# Fitting a nanobody to an MGMT family protein

This site poses a problem of mixed chemistry. Greasy side chains on a helical face sit beside an amide, charged groups and exposed backbone, so a binder has to cover the nonpolar surface without stranding the polar groups. The target is an MGMT family protein from Hyphomicrobiales, possibly just one domain of it, and the binder is a nanobody. Every structure and outcome here is a computational prediction, and none comes from an assay.

Target sequence: MASEQTERMVRLLAYVARNKATITYGEFAGIVGGMIARGAGQKLTKELAPHCREQGLPPLWALVVNAGTGQSSDPEVTPADLAHCYSFKWKAPQD

Starting nanobody: QVKLQESGGGLVQPGGSLRLSCASSVPDFSLYNMGWYRQAPGKQRELVAGISSRGNTYYADSVKGRFTISRDDAKNTVFLQMNSLTTEDTAVYYCNAFRFTLSGIADYWGQGTQVTVSS

Folding the sequences together gives this model.
Amino acid sequence: MASEQTERMVRLLAYVARNKATITYGEFAGIVGGMIARGAGQKLTKELAPHCREQGLPPLWALVVNAGTGQSSDPEVTPADLAHCYSFKWKAPQD
Amino acid sequence: QVKLQESGGGLVQPGGSLRLSCASSVPDFSLYNMGWYRQAPGKQRELVAGISSRGNTYYADSVKGRFTISRDDAKNTVFLQMNSLTTEDTAVYYCNAFRFTLSGIADYWGQGTQVTVSS
């Protein structure tokens, strides 16, 4: 039973993954709603990451990056995490 | 009404080359991430190549080294240079543009252009 906000995070980041892209903290926070950009890291760590682990989803939080650096603010994120998101077998975008 | 229009498809022999173009009328083209997808009969549409608004590129393993995506922001156009074509490259090729907005995603698709690789 994920919150509506958690479901929005997954839906958005699945779209990002299917397009082999990244999204900034500002863009992510604005689209998901219910947070500001500075708070997005905690939402990713405390809510999205446990949900992904429980559901067998790839590490979607790796797709959220700083606008300036183009890289995640999470020092534990690796290129392998991005590769996992991009190689994951996503459904067609009609869902 | 039409935001993306592909051209440059056609019939080509194996080993040949084609250059696809996608002309765009989207506002602020330089803010869009652009991509080329393809769909062969009976298969799911797949991302072939992408180029971000910042110029970062992606290629599917099946086309890496043979295909090159590029963009010309002054002309609102994205290109796909396709070399060393094989029959496995036969598909309808679609141009895609998307960007993140304050409240969602703006996402556009072209009508597609047929590429046929046959003897």

Numbering runs sequentially along each chain and follows no antibody scheme. In the starting model, the binder's framework Y37 hydrogen-bonds to target N19 and its L47 rests on target K20, while CDR2 and CDR3 supply the rest. Mutations always refer to the binder, and the residues they touch belong to the target. Each mutant is built on, and compared with, the working design, meaning the best so far.

## K20 and the edge near I31

The first mutant combines Y58F and G104S. In CDR2, Y58 lies against K20, and in CDR3, G104 grazes I31. The predicted hold on the target is about the same, so neither mutation is kept. F58 still covers K20, S104 stays peripheral, and binder F98 picks up A21. The tyrosine hydroxyl looks dispensable, as expected if the ring mainly rests on the lysine's hydrocarbon stem.

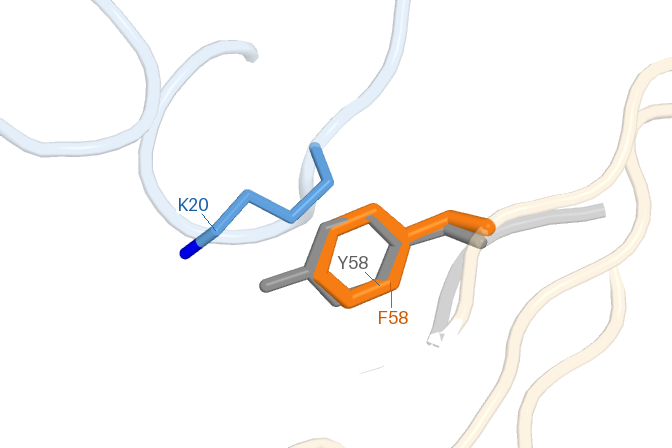
Y58F beside target K20, with the old side chain gray, the new one orange and target residues blue. Each close-up shows one of several predicted models, with close polar atoms joined by dashes; some don't hold up in repeat predictions, and the text doesn't count them.

Next come T101W and G104I, at two positions that only brush I31. This binder is predicted to engage far less tightly than the working design, and both mutations are dropped. No reliable pose emerges, so there are no new contacts to read. A large indole and a β-branched replacement for glycine may be more than the loop can accommodate.

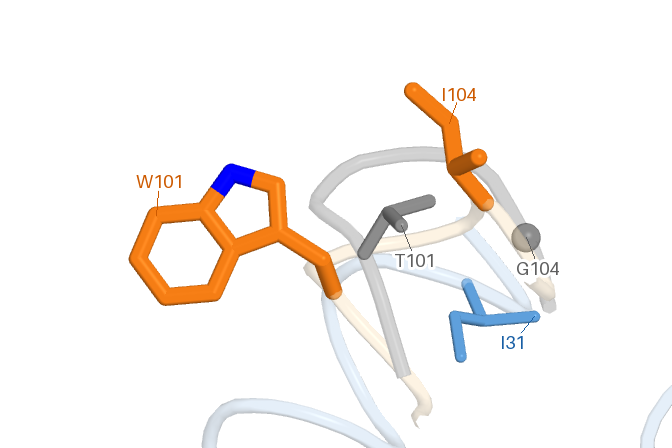
T101W and G104I near target I31, overlaid on the working design's pose.

## The helical face from Y15 to I31

F98L and I105L change two neighbors of Y15, with F98 also covering N19. In short, the prediction is much worse, and the starting design stays. The model cannot place this binder with confidence. Both mutations preserve greasiness, so shape probably matters: leucine has neither phenylalanine's flat face nor isoleucine's branch point.

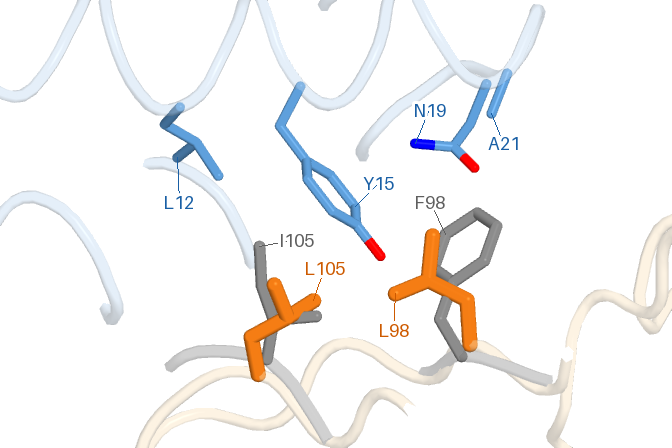
F98L and I105L with target L12, Y15, N19 and A21, overlaid on the working design's pose.

Now take R54P, F100Y and I105A. R54 hydrogen-bonds to the backbone of A67, F100 nestles among V16, I23, E27 and I31, and I105 leans on Y15. The target is expected to find this a far looser partner, so the set is discarded. Its placement is uncertain. Proline cannot supply arginine's hydrogen bond, alanine has little reach, and tyrosine brings a hydroxyl into largely nonpolar surroundings. Any of these could be responsible.

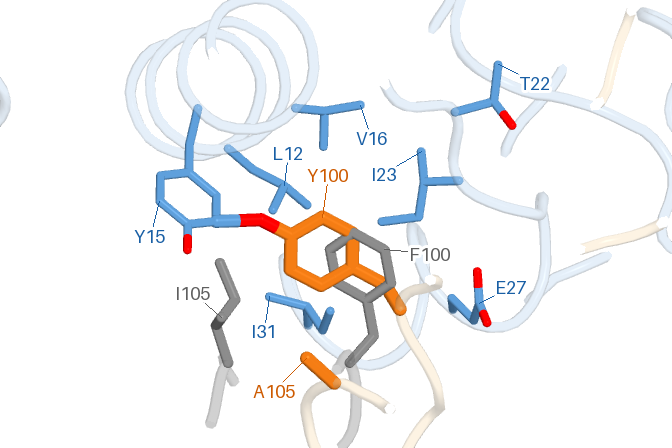
F100Y and I105A among target L12, Y15, V16, I23, E27 and I31.

F98T, F100K and D107S replace the ring on Y15 and N19, the ring in the V16/I23/I31 patch, and an aspartate that skims Y15. The computed binding call is greatly weakened, and nothing carries over. No convincing complex forms. Lysine might seem a match for E27, but that probably cannot repay losing both rings and putting a charge among aliphatic side chains.

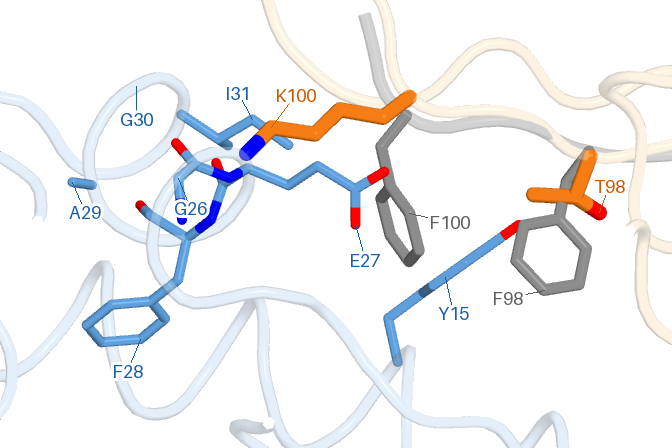
F100K and F98T near target Y15, E27 and I31, overlaid on the working design's pose.

F98Y and F100L treat those same rings, on Y15/N19 and the V16/I23/I31 patch, more conservatively. The predicted hold is far looser, so both phenylalanines stay. With no dependable pose, I can only infer that the added hydroxyl, the lost ring, or both spoil a close fit.

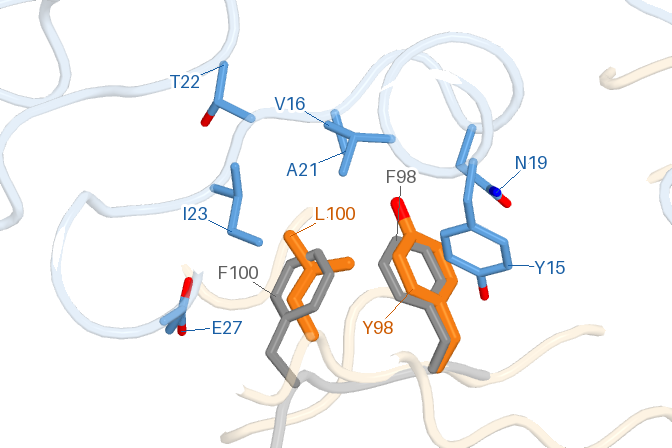
F100L and F98Y with target Y15, V16, N19, I23 and E27, overlaid on the working design's pose.

## The CDR3 flanks and CDR2

T101E, G104H and D107I alter three marginal contacts, the first two with I31 and the last with Y15. This binder is predicted to engage more tightly and becomes the working design, with all three mutations. E101 and H104 still hardly reach I31, but I107 now packs against Y15. Trading a carboxylate for hydrocarbon beside an aromatic ring is a plausible source of the gain, though no mutant isolates it.

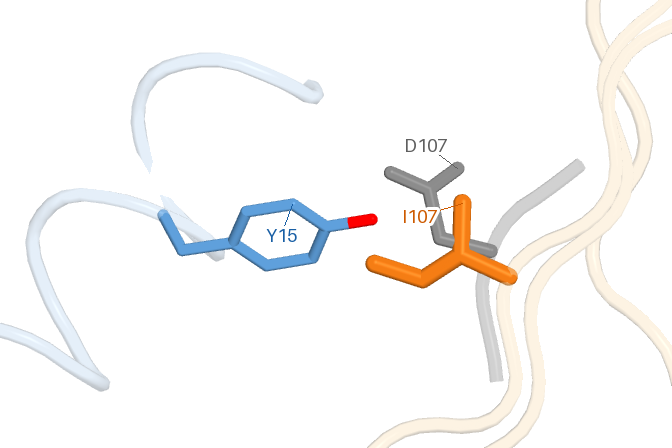
D107I beside target Y15.

F100M and L102G change the ring among V16, I23, E27 and I31, plus a leucine that brushes G30 and I31. The computed verdict is much worse, and the pair is set aside. The binder finds no trustworthy position. Methionine is floppier than phenylalanine and glycine frees the backbone, so the loop may lose both fit and order.

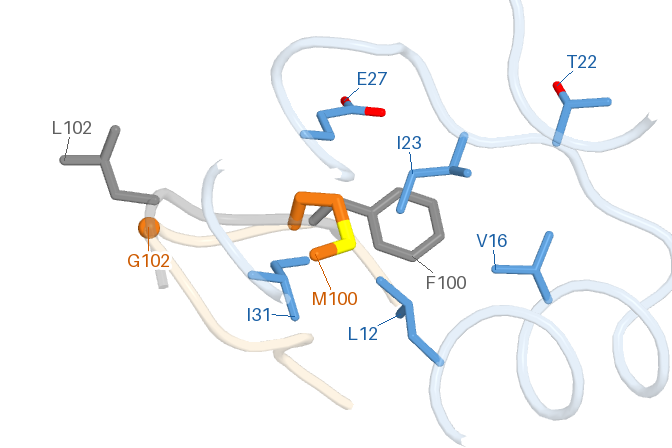
F100M and L102G near target V16, I23, E27 and I31, overlaid on the working design's pose.

Y58W, F100N and S103M span the site: Y58 is on K20, F100 fills its nonpolar patch, and S103 lightly meets G30 and I31. The target should, by prediction, find this a much looser partner, so none is kept. The pose is unresolved. A small amide at 100 is my main suspect, although the two bulkier substitutions could contribute.

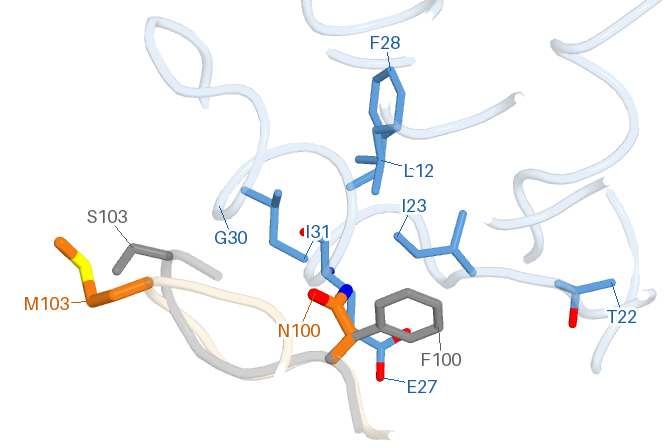
F100N and S103M near target I23, E27, G30 and I31, overlaid on the working design's pose.

Next are R54S, L102Y and I105R. In this working design, R54 has no persistent contact, L102 grazes G30 and I31, and I105 packs on L12 as well as Y15. Predicted binding is sharply weakened, and the working design stands. There is no credible pose to inspect, but arginine at 105 would push a charge toward a nonpolar surface.

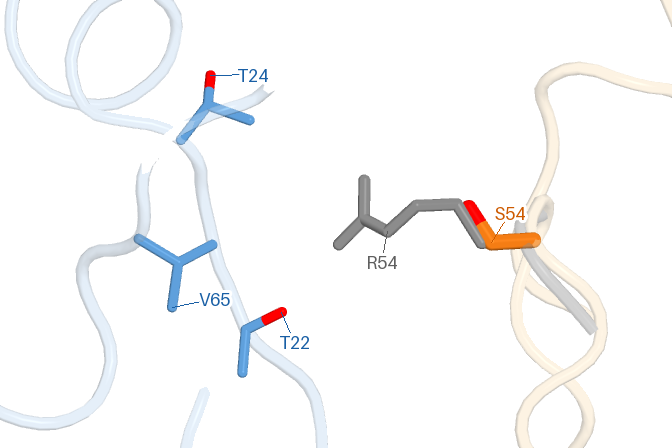
R54S near target T22, T24 and V65, overlaid on the working design's pose.

L102T and S103V change the light contacts with G30 and I31, while I105N changes the contact with L12 and Y15. The modelled hold is far looser, and all are dropped. Docking is again uncertain. Asparagine probably covers L12 and Y15 poorly, and adjacent β-branched residues may also distort the loop.

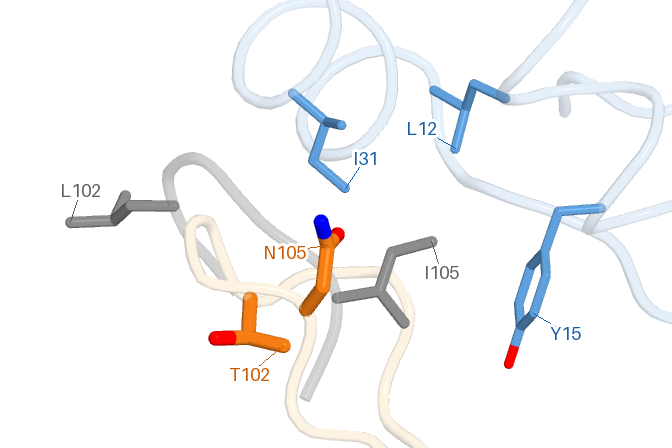
I105N and L102T near target L12, Y15 and I31, overlaid on the working design's pose.

Y58N, I105M and I107M replace the ring on K20 and both isoleucines on Y15. This binder is expected to engage much less tightly, so it goes no further. It has no well-defined pose. Asparagine offers the lysine stem little cover, and flexible methionines may pack less snugly than isoleucines.

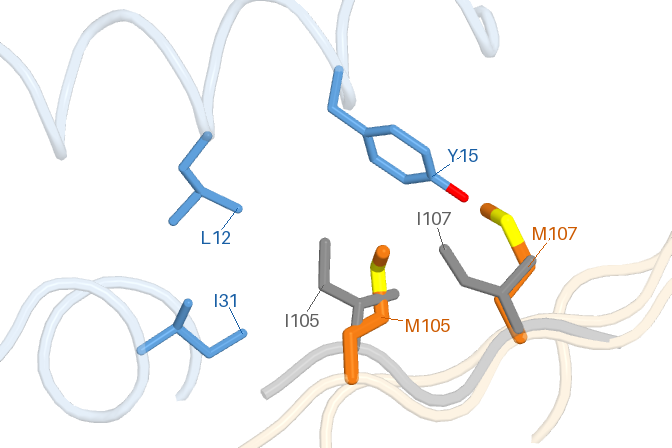
I105M and I107M near target L12, Y15 and I31, overlaid on the working design's pose.

E101D shortens a residue that skims I31, and it comes with I105Y and I107P, where the isoleucines lie on Y15. The prediction, summed up, is far worse, and the working design is unchanged. No pose can be trusted. Tyrosine may crowd L12 and Y15, while proline removes a backbone NH and could bend CDR3.

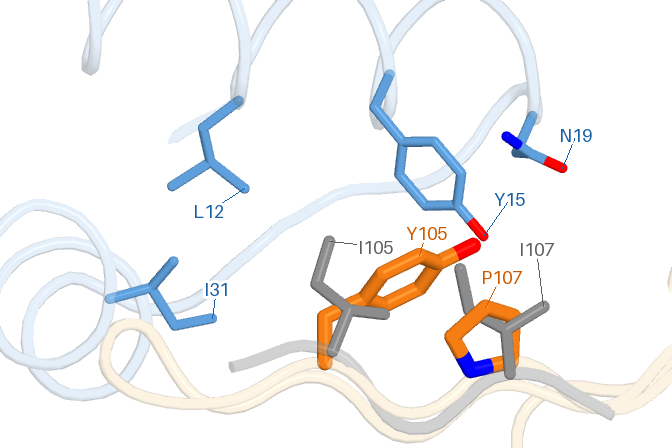
I105Y and I107P near target L12, Y15, N19 and I31, overlaid on the working design's pose.

## Around G30, Y15 and K20

L102F and S103R change neighbors that make only glancing contact with G30 and I31. The target is predicted to find this a tighter partner, and both mutations join the working design. F102 lies on G30, whose lack of a side chain plausibly lets a flat ring come close. R103 hydrogen-bonds to G30 backbone to backbone, so the contacts give no evidence of a role for its charge. The two contributions cannot be separated.

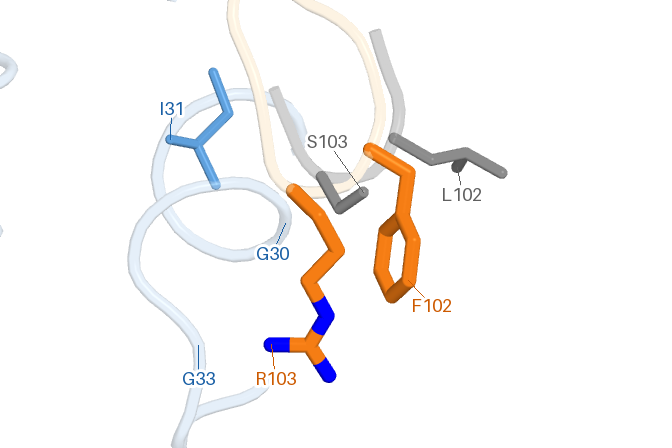
S103R and L102F beside target G30, I31 and G33.

F100V and I107F remove the ring from the V16/I23/E27/I31 patch and put one where isoleucine meets Y15. Computed binding is greatly weakened, and neither is retained. The binder adopts a different pose. V100 now touches Y15, N19 and A21, with a backbone hydrogen bond to Y15, while F107 sits on E27 and I31. Perhaps the new ring seeks the surface the old one left, at the expense of the overall fit.

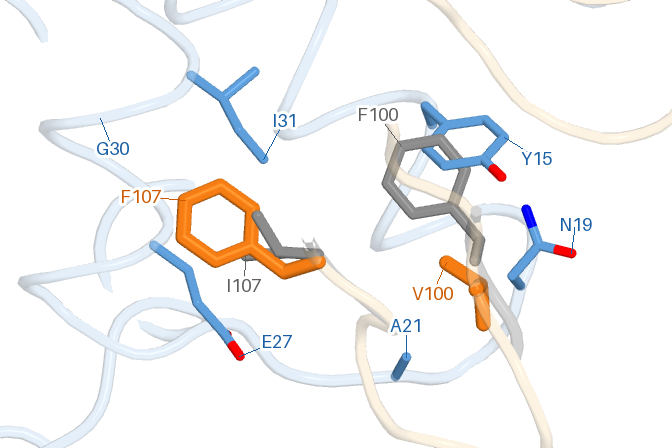
F100V and I107F with target Y15, N19, A21, E27 and I31, with the old binder overlaid on the new pose.

F98R, F102H and I107P replace the ring on Y15, N19 and A21, the ring on G30, and an isoleucine on Y15. The predicted hold is much looser, so these are rejected. The model settles on no clear complex. Two nonpolar contacts turn polar while proline constrains the loop, and any of that could hurt.

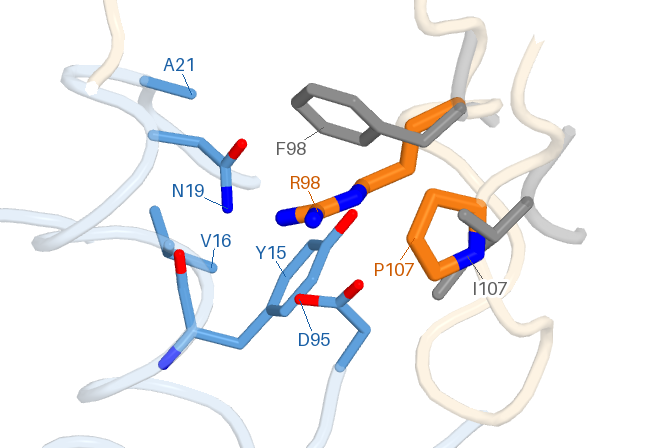
F98R and I107P near target Y15, V16, N19 and A21, overlaid on the working design's pose.

R54G and Y58I are both in CDR2, where R54 is again bonded to the A67 backbone and Y58 rests on K20. This binder is predicted to engage far less tightly, and the pair is not kept. It lacks a reliable pose even with CDR3 intact. That suggests CDR2 matters too, through arginine's reach, the ring on K20, or the loop's shape.

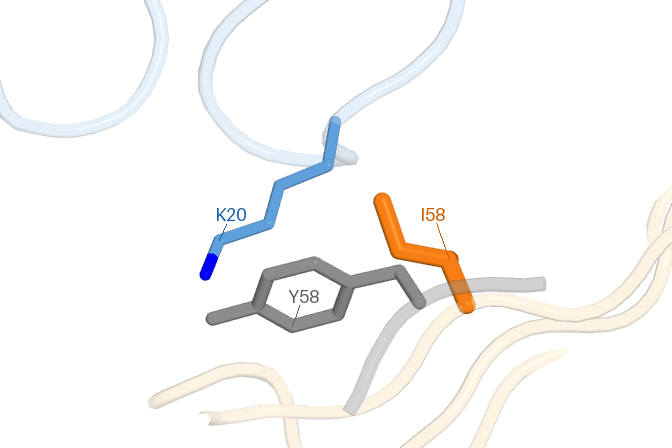
Y58I beside target K20.

## The whole interface

The best design carries T101E, L102F, S103R, G104H and D107I. It is predicted to bind far better than the start, with moderate confidence in the modelled interface.

Final nanobody: QVKLQESGGGLVQPGGSLRLSCASSVPDFSLYNMGWYRQAPGKQRELVAGISSRGNTYYADSVKGRFTISRDDAKNTVFLQMNSLTTEDTAVYYCNAFRFEFRHIAIYWGQGTQVTVSS

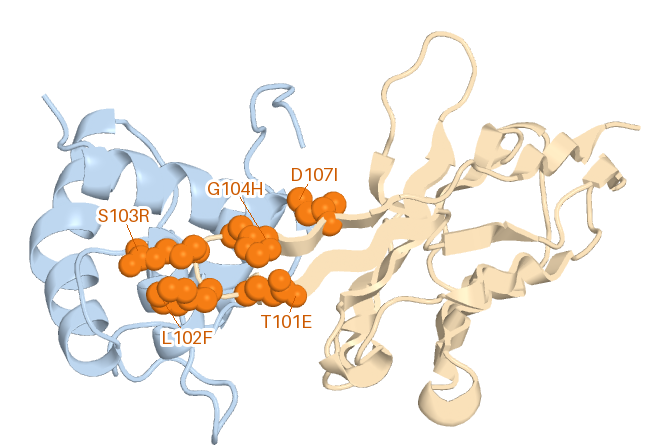
The final complex, with the target pale blue, the binder pale orange and side chains that differ from the start as orange spheres.

The predictions favor a nonpolar CDR3 core with specific shapes. Binder F98 covers target Y15, N19 and A21, F100 sits among V16, I23, E27 and I31, and I105 lies on L12 and Y15. Every mutant that changes one of these fares far worse, even with conservative swaps, though each also carries other mutations.

Outside CDR3, the models keep binder Y37 hydrogen-bonded to target N19 and L47 against N19 and K20. They favor a tyrosine or phenylalanine ring at 58 over K20, and retain R54, although its bond to A67 comes and goes.

The predicted gains come from residues that initially just graze the target. The favored combination has isoleucine at 107 against Y15, phenylalanine at 102 over G30, and the backbone of 103 bonded to G30. E101 and H104 come along without a clear interface role. The predictions argue against charged, polar or smaller residues in the core, proline at 107, and assuming that one hydrophobic side chain can stand in for another.